Designing a minibinder against phenylethanolamine N-methyltransferase

The target is phenylethanolamine N-methyltransferase from Galeoidea, possibly a single domain of it.

Target sequence: MDVGSSPLWDLRHLFQTDTEFVSFREKWQEKEKKLRDSIKQVLKCDVHQNNPLHPVELEPVDCLMTSLCLEAACKDKAAYCTAVRNVTSLLKPGGMLIMITVLNETFYTVDKHKFSCLKFDQAFLEKTLKEAGYEIEQLENFIIPKTINTISDCDAAIFLVARKKECFVLNQ

Starting binder: MSARSLRIPVRRDEVESLDSEYLADLLAVAREVLAEAGDDDDAVVGVGVLLDGDTLTVFASSPRPAS

Predicted complex (target, then binder):
């Protein structure tokens, strides 16, 4: 029975038996369905607009997660700073930003198509987030050796968690 | 930690206990949903998720071609 018509050698090495492989696939299918059922809306976004979801107007949210988004959308650092402020308007004061981005990347490839990416370093990223009103609570830098990176020219990937400061006037 | 660790994202202790596997799975599913919903020729690389309570909203921004 496990000698099916379409063997999956790489997956078999991961699971030891066909029974383990079937069980893993069924668990993923259930998890994927739960996550999909949690999605209430799918929206287009233009980070260069004051309301990136225009014409949709949402109440400010608790958490914003972005992955490989802003650095791909922005032509220069000024546009990046503006885009950060634009998406930050979607967050409540005290809300959380989770960001996955890359450092010193000028291009990336998807299915033989090459795309531009804004080149910046970690100091610029941190400064931009702080100036947009964030306190960075966690930042992890994952160096990506050029010898294993066949799809881009980045130096590293960044995972960060930042908190949008609550705005209030203070005597200074 | 539970699969709902992002449900109360504004509390610091909930952030510190975030399940990185859940986040990765959520972003992977969001990318697939955005690709299925897209009817243009843009490649979906950059994705975003907005979380408000139990409500998830996914979005994509258009990438810039190199040339």
């Amino acid at each position: 029975m496990d000698v099916g018509s379409s063997p999956l050698w790489d997956l078999r090495h991961l699971f030891q038996t066909d029974t383990e492989f079937v069980s893993f696939r069924e668990k993923w299918q259930e998890k994927e369905k739960k996550l999909r059922d949690s999605i209430k809306q799918v929206l287009k976004c233009d980070v260069h607009q004051n309301n990136p979801l225009h014409p949709v107007e949402l109440e400010p949210v608790d958490c914003l997660m972005t992955s490989l988004c802003l650095e791909a959308a922005c032509k220069d650092k000024a546009a990046y700073c503006t885009a950060v402020r634009n998406v930050t308007s979607l967050l409540k004061p005290g809300g959380m930003l989770i960001m996955i981005t890359v450092l010193n990347e000028t291009f990336y490839t998807v299915d033989k198509h090459k795309f531009s990416c804004l080149k910046f370093d970690q100091a610029f990223l941190e400064k931009t987030l702080k100036e947009a009103g964030y306190e960075i609570e966690q930042l992890e830098n994952f160096i990506i050796p050029k010898t294993i990176n066949t799809i881009s020219d980045c130096d590293a990937a960044i995972f960060l968690v930042a908190r949008k400061k609550e705005c209030f006037v203070l005597n200074q | 930690m539970s699969a709902r660790s992002l449900r109360i994202p504004v509390r610091r202790d909930e952030v510190e206990s975030l399940d990185s596997e859940y986040l990765a799975d959520l972003l992977a599913v969001a990318r697939e949903v955005l690709a299925e919903a897209g009817d243009d020729d843009d490649a979906v690389v950059g994705v975003g998720v907005l979380l408000d309570g139990d409500t998830l909203t996914v979005f994509a921004s258009s990438p810039r071609p190199a040339s």

Every structure and binding effect described here is a computed prediction, and none has been measured.

1. The first variant is V58M. In the starting design, our incumbent, V58 lies on the binder's second strand, packs against target I39 and V42, and forms backbone hydrogen bonds with target Q41 and L43. Once this variant is adopted, the binder is predicted to bind far more loosely. No reliable complex emerges. Valine is compact and favors strands, so the longer methionine probably fits this site poorly.

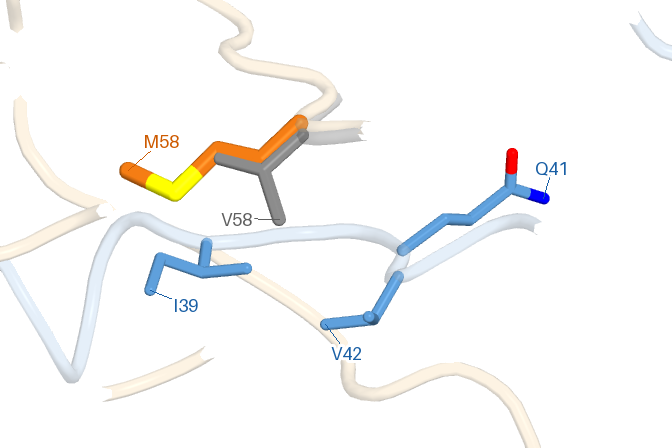
V58M beside target I39, Q41 and V42, with the old side chain gray, the new one orange and target residues blue, as in all close-ups. Dashes in these pictures mark polar contacts in a single prediction; the text goes by what most predictions agree on, which may be fewer bonds.

2. V45L alters a binder loop residue that rests against target L68, Y108 and V110. With this substitution, the binder is expected to bind more readily, and the variant becomes the incumbent. L45 touches L68 and Y108 but no longer V110, and binder L23 loses target I98. The contacts do not explain the gain, though leucine may fill this hydrophobic patch better.

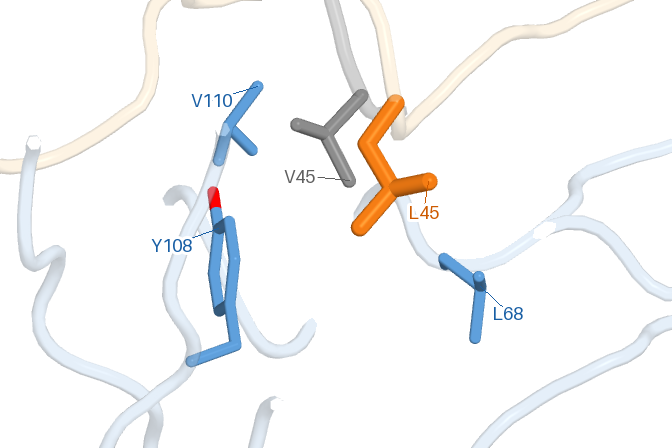
V45L with target L68, Y108 and V110.

3. S5E/P9L changes the binder's N-terminal loop, where S5 has no lasting target contact and P9 grazes target F159. After these substitutions, the modelled binder holds on far more loosely than the incumbent does. E5 finds no partner, L9 brushes target F142, and binder V10 and L23 gain hydrophobic contacts. None of this explains the loss, which cannot be assigned to either substitution.

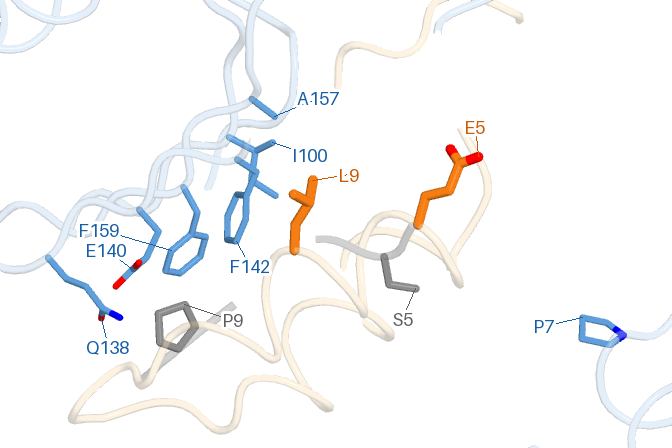
S5E/P9L near target P7, I100, F142 and F159.

4. Next is D25E/R64H. Binder D25, in the helix, packs on target W28 and K31 and forms a salt bridge with K31. Binder R64, in the C-terminal loop, hydrogen-bonds to the backbone of target A72, C74 and S116 and lies against A73, C74, K75 and S116. What follows for predicted binding is impairment. The pose shifts, and E25 touches K31 and L35 without the salt bridge. H64 retains a bond to A72 but not to C74 or S116, while binder P63 and A66 also lose contacts. Either substitution could be responsible.

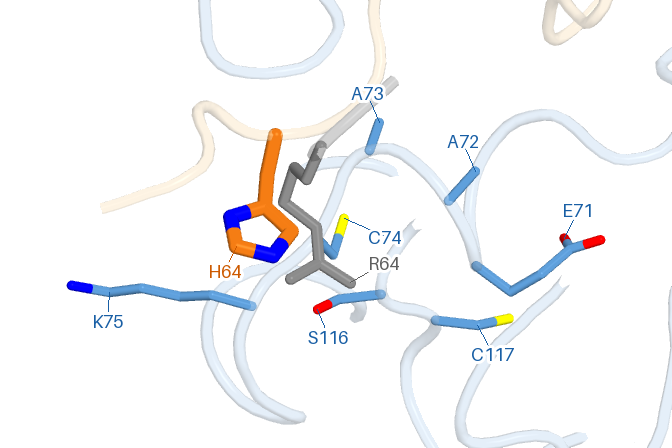
R64H with target A72, A73, C74, K75 and S116.

5. E36I replaces a glutamate in the binder's helix that forms a salt bridge with target R36. Once the variant is adopted, computed binding is far looser. The complex has no dependable pose. Isoleucine cannot pair with arginine's charge and suits helices less well, and either could matter.

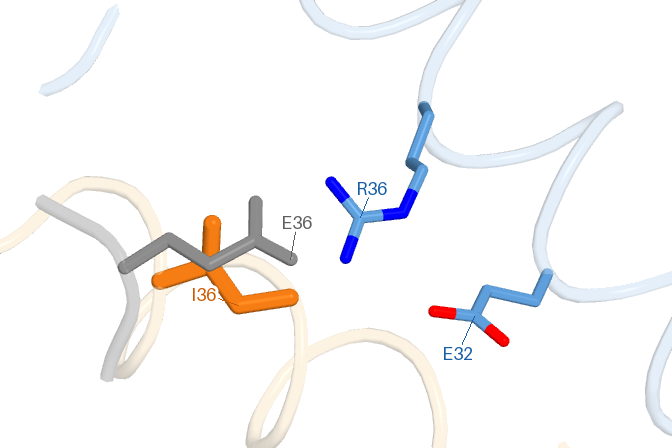
E36I with target E32 and R36.

6. R7A shortens an N-terminal binder residue that makes no consistent target contact. The binder is now predicted to bind far less readily. In a shifted pose, A7 packs on target K40 and bonds to its backbone, and binder R12 forms a salt bridge with target D62. Meanwhile binder L56 loses its bond to target S38, and binder F59 loses target L43 and L53. The new contacts seem a poor exchange for those of the second strand.

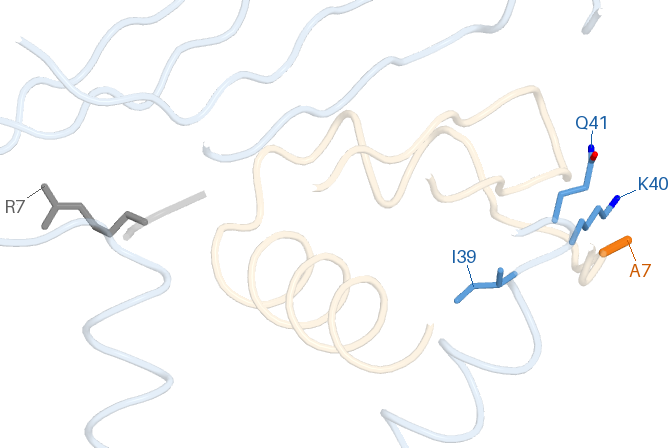
R7A near target I39, K40 and Q41, with the earlier binder laid onto the variant's pose.

7. S5V/V58L combines a substitution at binder S5, which has no steady partner, with one at V58, which packs on target I39 and V42. After both, the binder is expected to hold on far more loosely than the incumbent does. No convincing pose is found. As with methionine, a larger residue at 58 may be the problem, although S5V could contribute.

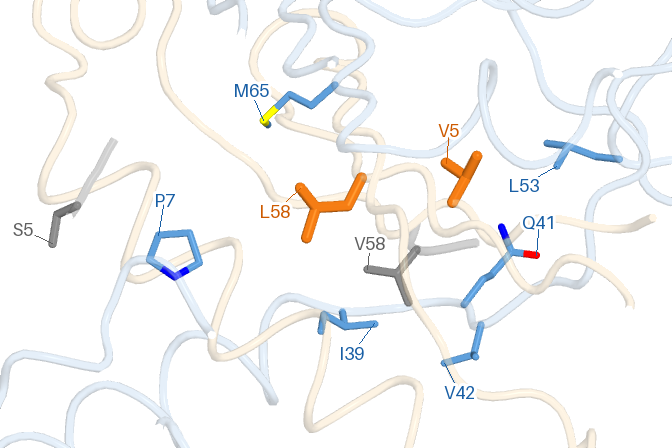
S5V/V58L near target P7, I39, Q41 and V42, with the variant laid onto the earlier pose.

8. The binder is changed by G46A/V49R. Loop residue G46 lightly touches target S67, L68 and C69, while V49, on the first strand, packs on target M65 and bonds to its backbone. The predicted result is severe impairment. The model cannot place the binder with confidence. Arginine would bring a long, charged side chain to a hydrophobic contact, and alanine might crowd the loop, but these effects cannot be separated.

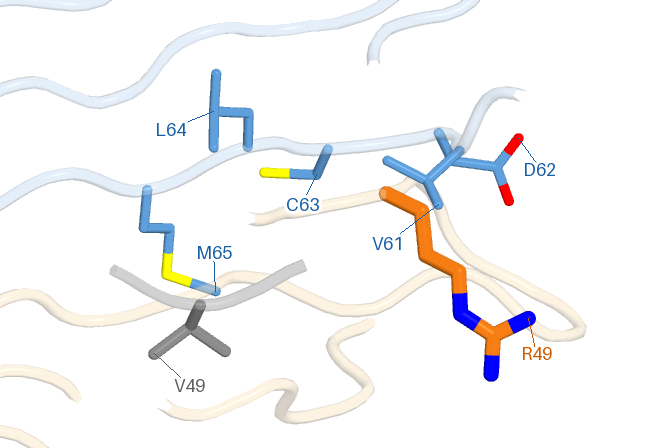
V49R near target C63, L64 and M65, with the variant laid onto the earlier pose.

9. L50A trims a residue on the binder's first strand that packs against target V61, L64 and L90. Once this variant is adopted, the modelled binder binds far more loosely. No trustworthy pose remains. Alanine is probably too short to reach across this hydrophobic cluster.

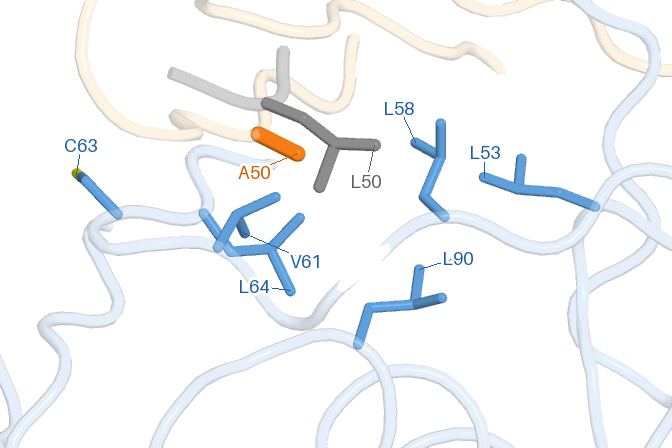
L50A with target V61, L64 and L90.

10. V49A changes only binder V49, the partner of target M65. The binder is now computed to bind far less readily. A49 keeps both the backbone bond and the packing with M65, but the pose shifts. Binder F59 loses target L53, while binder L23 and L26 gain contacts. Alanine buries less surface and favors strands less than valine does, which may weaken the pairing even though the contact survives.

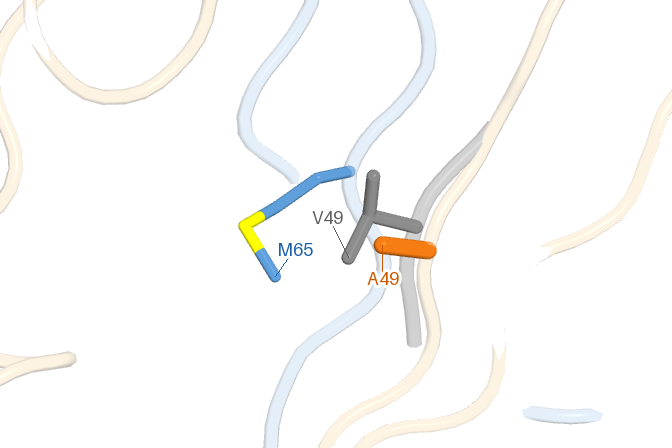
V49A with target M65.

11. F59W enlarges a residue on the binder's second strand that sits among target L43, C45, L53 and L64. After this substitution, the predicted hold is far looser than the incumbent's. The model offers no reliable arrangement. A site that accommodates phenylalanine may lack room for tryptophan's double ring.

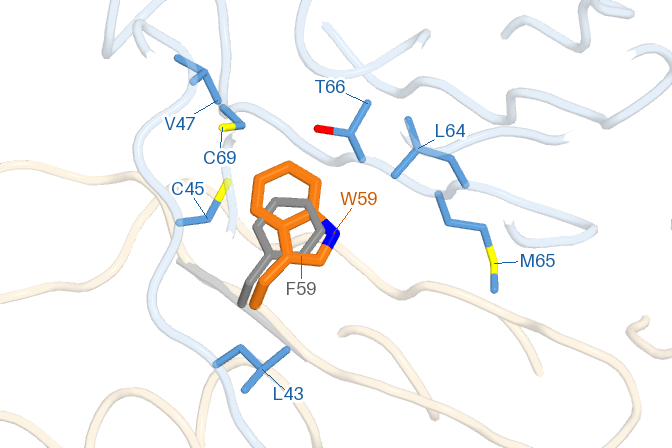
F59W with target L43, C45, V47 and L64.

12. R64P returns to the binder arginine that bonds to the backbone of target A72, C74 and S116. What follows for predicted binding is heavy impairment. P64 touches only A73 in a shifted pose. Binder L45, P63 and A66 lose contacts, although binder R4 gains some, including a salt bridge with target E105. Proline has neither a backbone NH nor a side-chain donor, so it probably cannot anchor this loop.

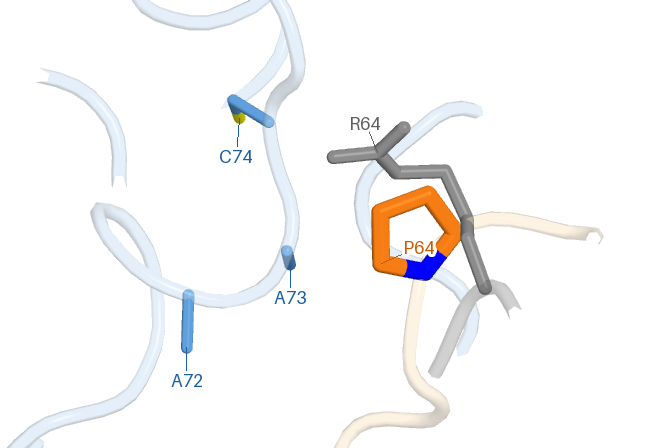
R64P near target A72, A73 and C74, with the earlier binder laid onto the variant's pose.

13. L56Y alters a residue on the binder's second strand that packs on target S38 and I39 and forms backbone bonds with S38 and K40. Once the variant is adopted, binding is expected to be far looser. Y56 keeps these contacts, but the pose shifts. The salt bridges from binder E21 to target K31 and binder D52 to target K92 disappear, as does the bond from binder G53 to target D62. The bulkier ring may push the binder out of position.

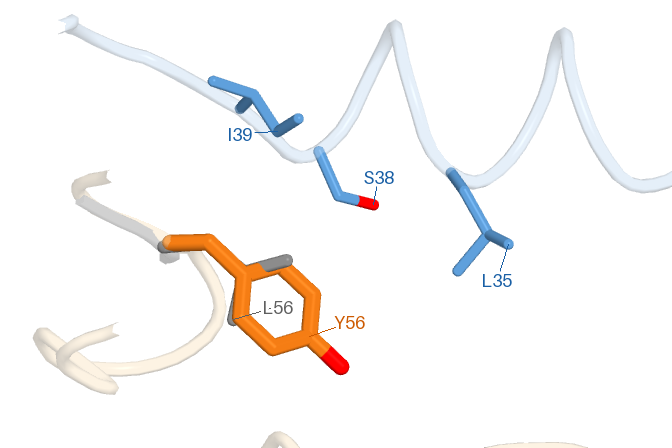
L56Y with target L35, S38 and I39.

14. R64T/P65Q changes binder R64, with its bonds to target A72, C74 and S116, and neighboring P65, which skims target K114, F115 and S116. The binder is now predicted to bind less readily. The pose shifts, T64 keeps only a backbone bond to A72, and Q65 remains peripheral. P65Q may contribute, but histidine, proline and threonine at 64 all lose the C74 and S116 bonds, suggesting that arginine's reach helps seat the loop.

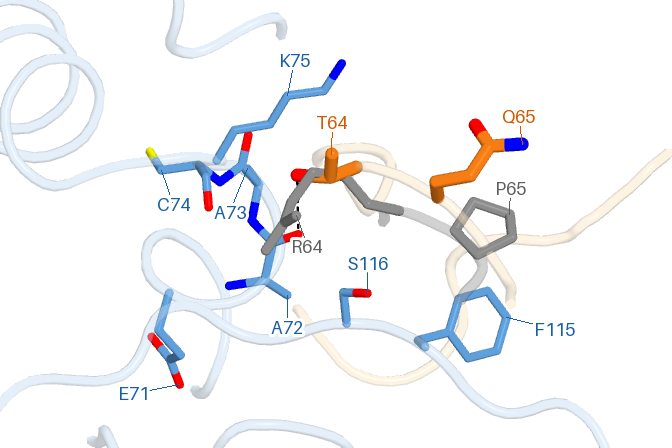
R64T/P65Q with target A72, C74, F115 and S116.

15. P65F changes that binder proline alone, at its light contact with target K114, F115 and S116. After the substitution, the modelled binder holds on far more loosely than the incumbent does. F65 still only skims these residues, while binder R64 loses its bond to target A72 and binder L56 its bond to target S38. Proline's rigidity may help shape the loop.

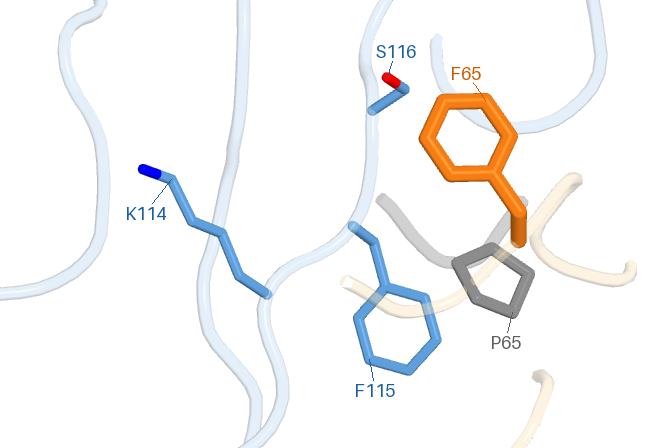
P65F with target K114, F115 and S116.

16. The binder is changed by T55D/A60G, both on its second strand. T55 packs on target K40, and A60 forms backbone bonds with target L43 and C45. What follows for predicted binding is enhancement, and this variant, which retains V45L, becomes the incumbent. D55 and G60 preserve those contacts. Binder L23, L26 and A37 gain packing on target I98, L35 and V42, respectively, while binder D52 and G53 lose their polar links to target K92 and D62. Aspartate may complement K40's charge, though no salt bridge appears, and glycine may ease the strand's fit. Neither can be credited alone.

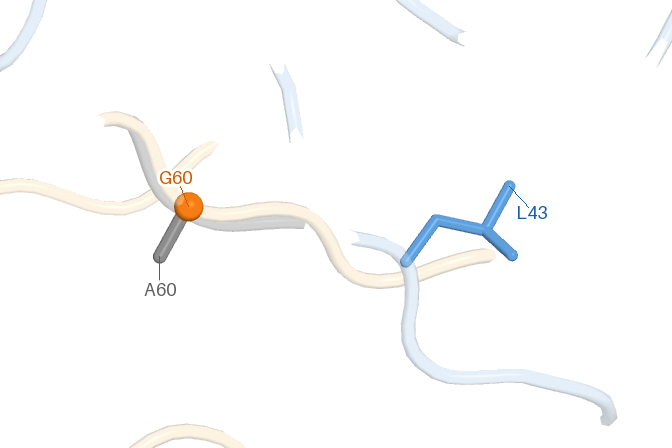
A60G with target L43.

17. P9F/R31E changes binder P9, now without a steady target contact, and binder R31, a helix residue that grazes target S67. Once this variant is adopted, computed binding is far looser. Neither new residue holds a contact. The pose shifts, and binder L26, V58 and S61 lose target L35, V42 and C45, respectively, despite small gains elsewhere. Losing proline's rigidity or reversing the helix charge could be responsible, but the contacts do not settle it.

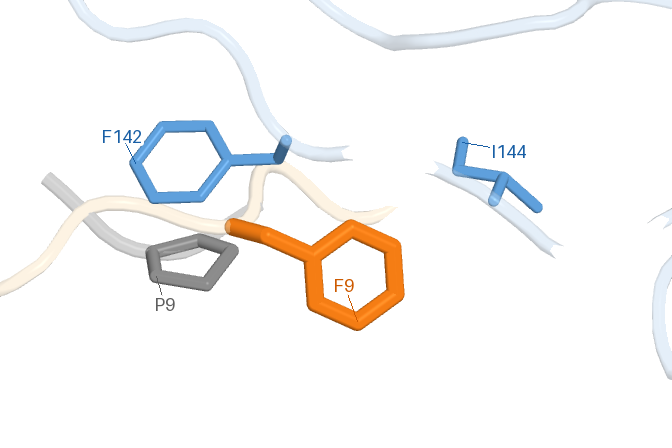
P9F near target F142 and I144, with the earlier binder laid onto the variant's pose.

The best design overall is V45L/T55D/A60G. It has a confidently modelled interface and is predicted to bind far better than the starting design.

Final binder: MSARSLRIPVRRDEVESLDSEYLADLLAVAREVLAEAGDDDDAVLGVGVLLDGDDLTVFGSSPRPAS

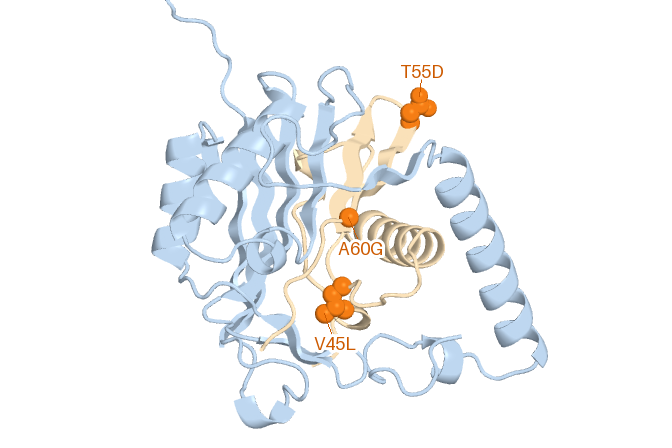
The final complex, with the target pale blue, the binder pale orange and the side chains that differ from the start as orange spheres.

The predictions favor a binder whose two strands pair with the target's backbone, one along target D62 to S67 and the other along S38 to C45. Their hydrophobic side chains appear to need a close fit: binder V49 on target M65, L50 on V61, L64 and L90, L56 on S38 and I39, V58 on I39 and V42, and F59 among L43, C45, L53 and L64. Avoid shrinking binder positions 49 and 50 or enlarging 56, 58 and 59.

Around this core, the models favor leucine at binder position 45, against target Y108 and V110 in the final complex, and aspartate at 55 together with glycine at 60. They also favor keeping binder E36 opposite target R36, and binder R64, followed by P65, to engage target A72 to K75 and S116. Finally, residues with little target contact are not automatically free to change: every variant that alters the binder's N-terminal loop is predicted to bind far worse, even when it adds contacts.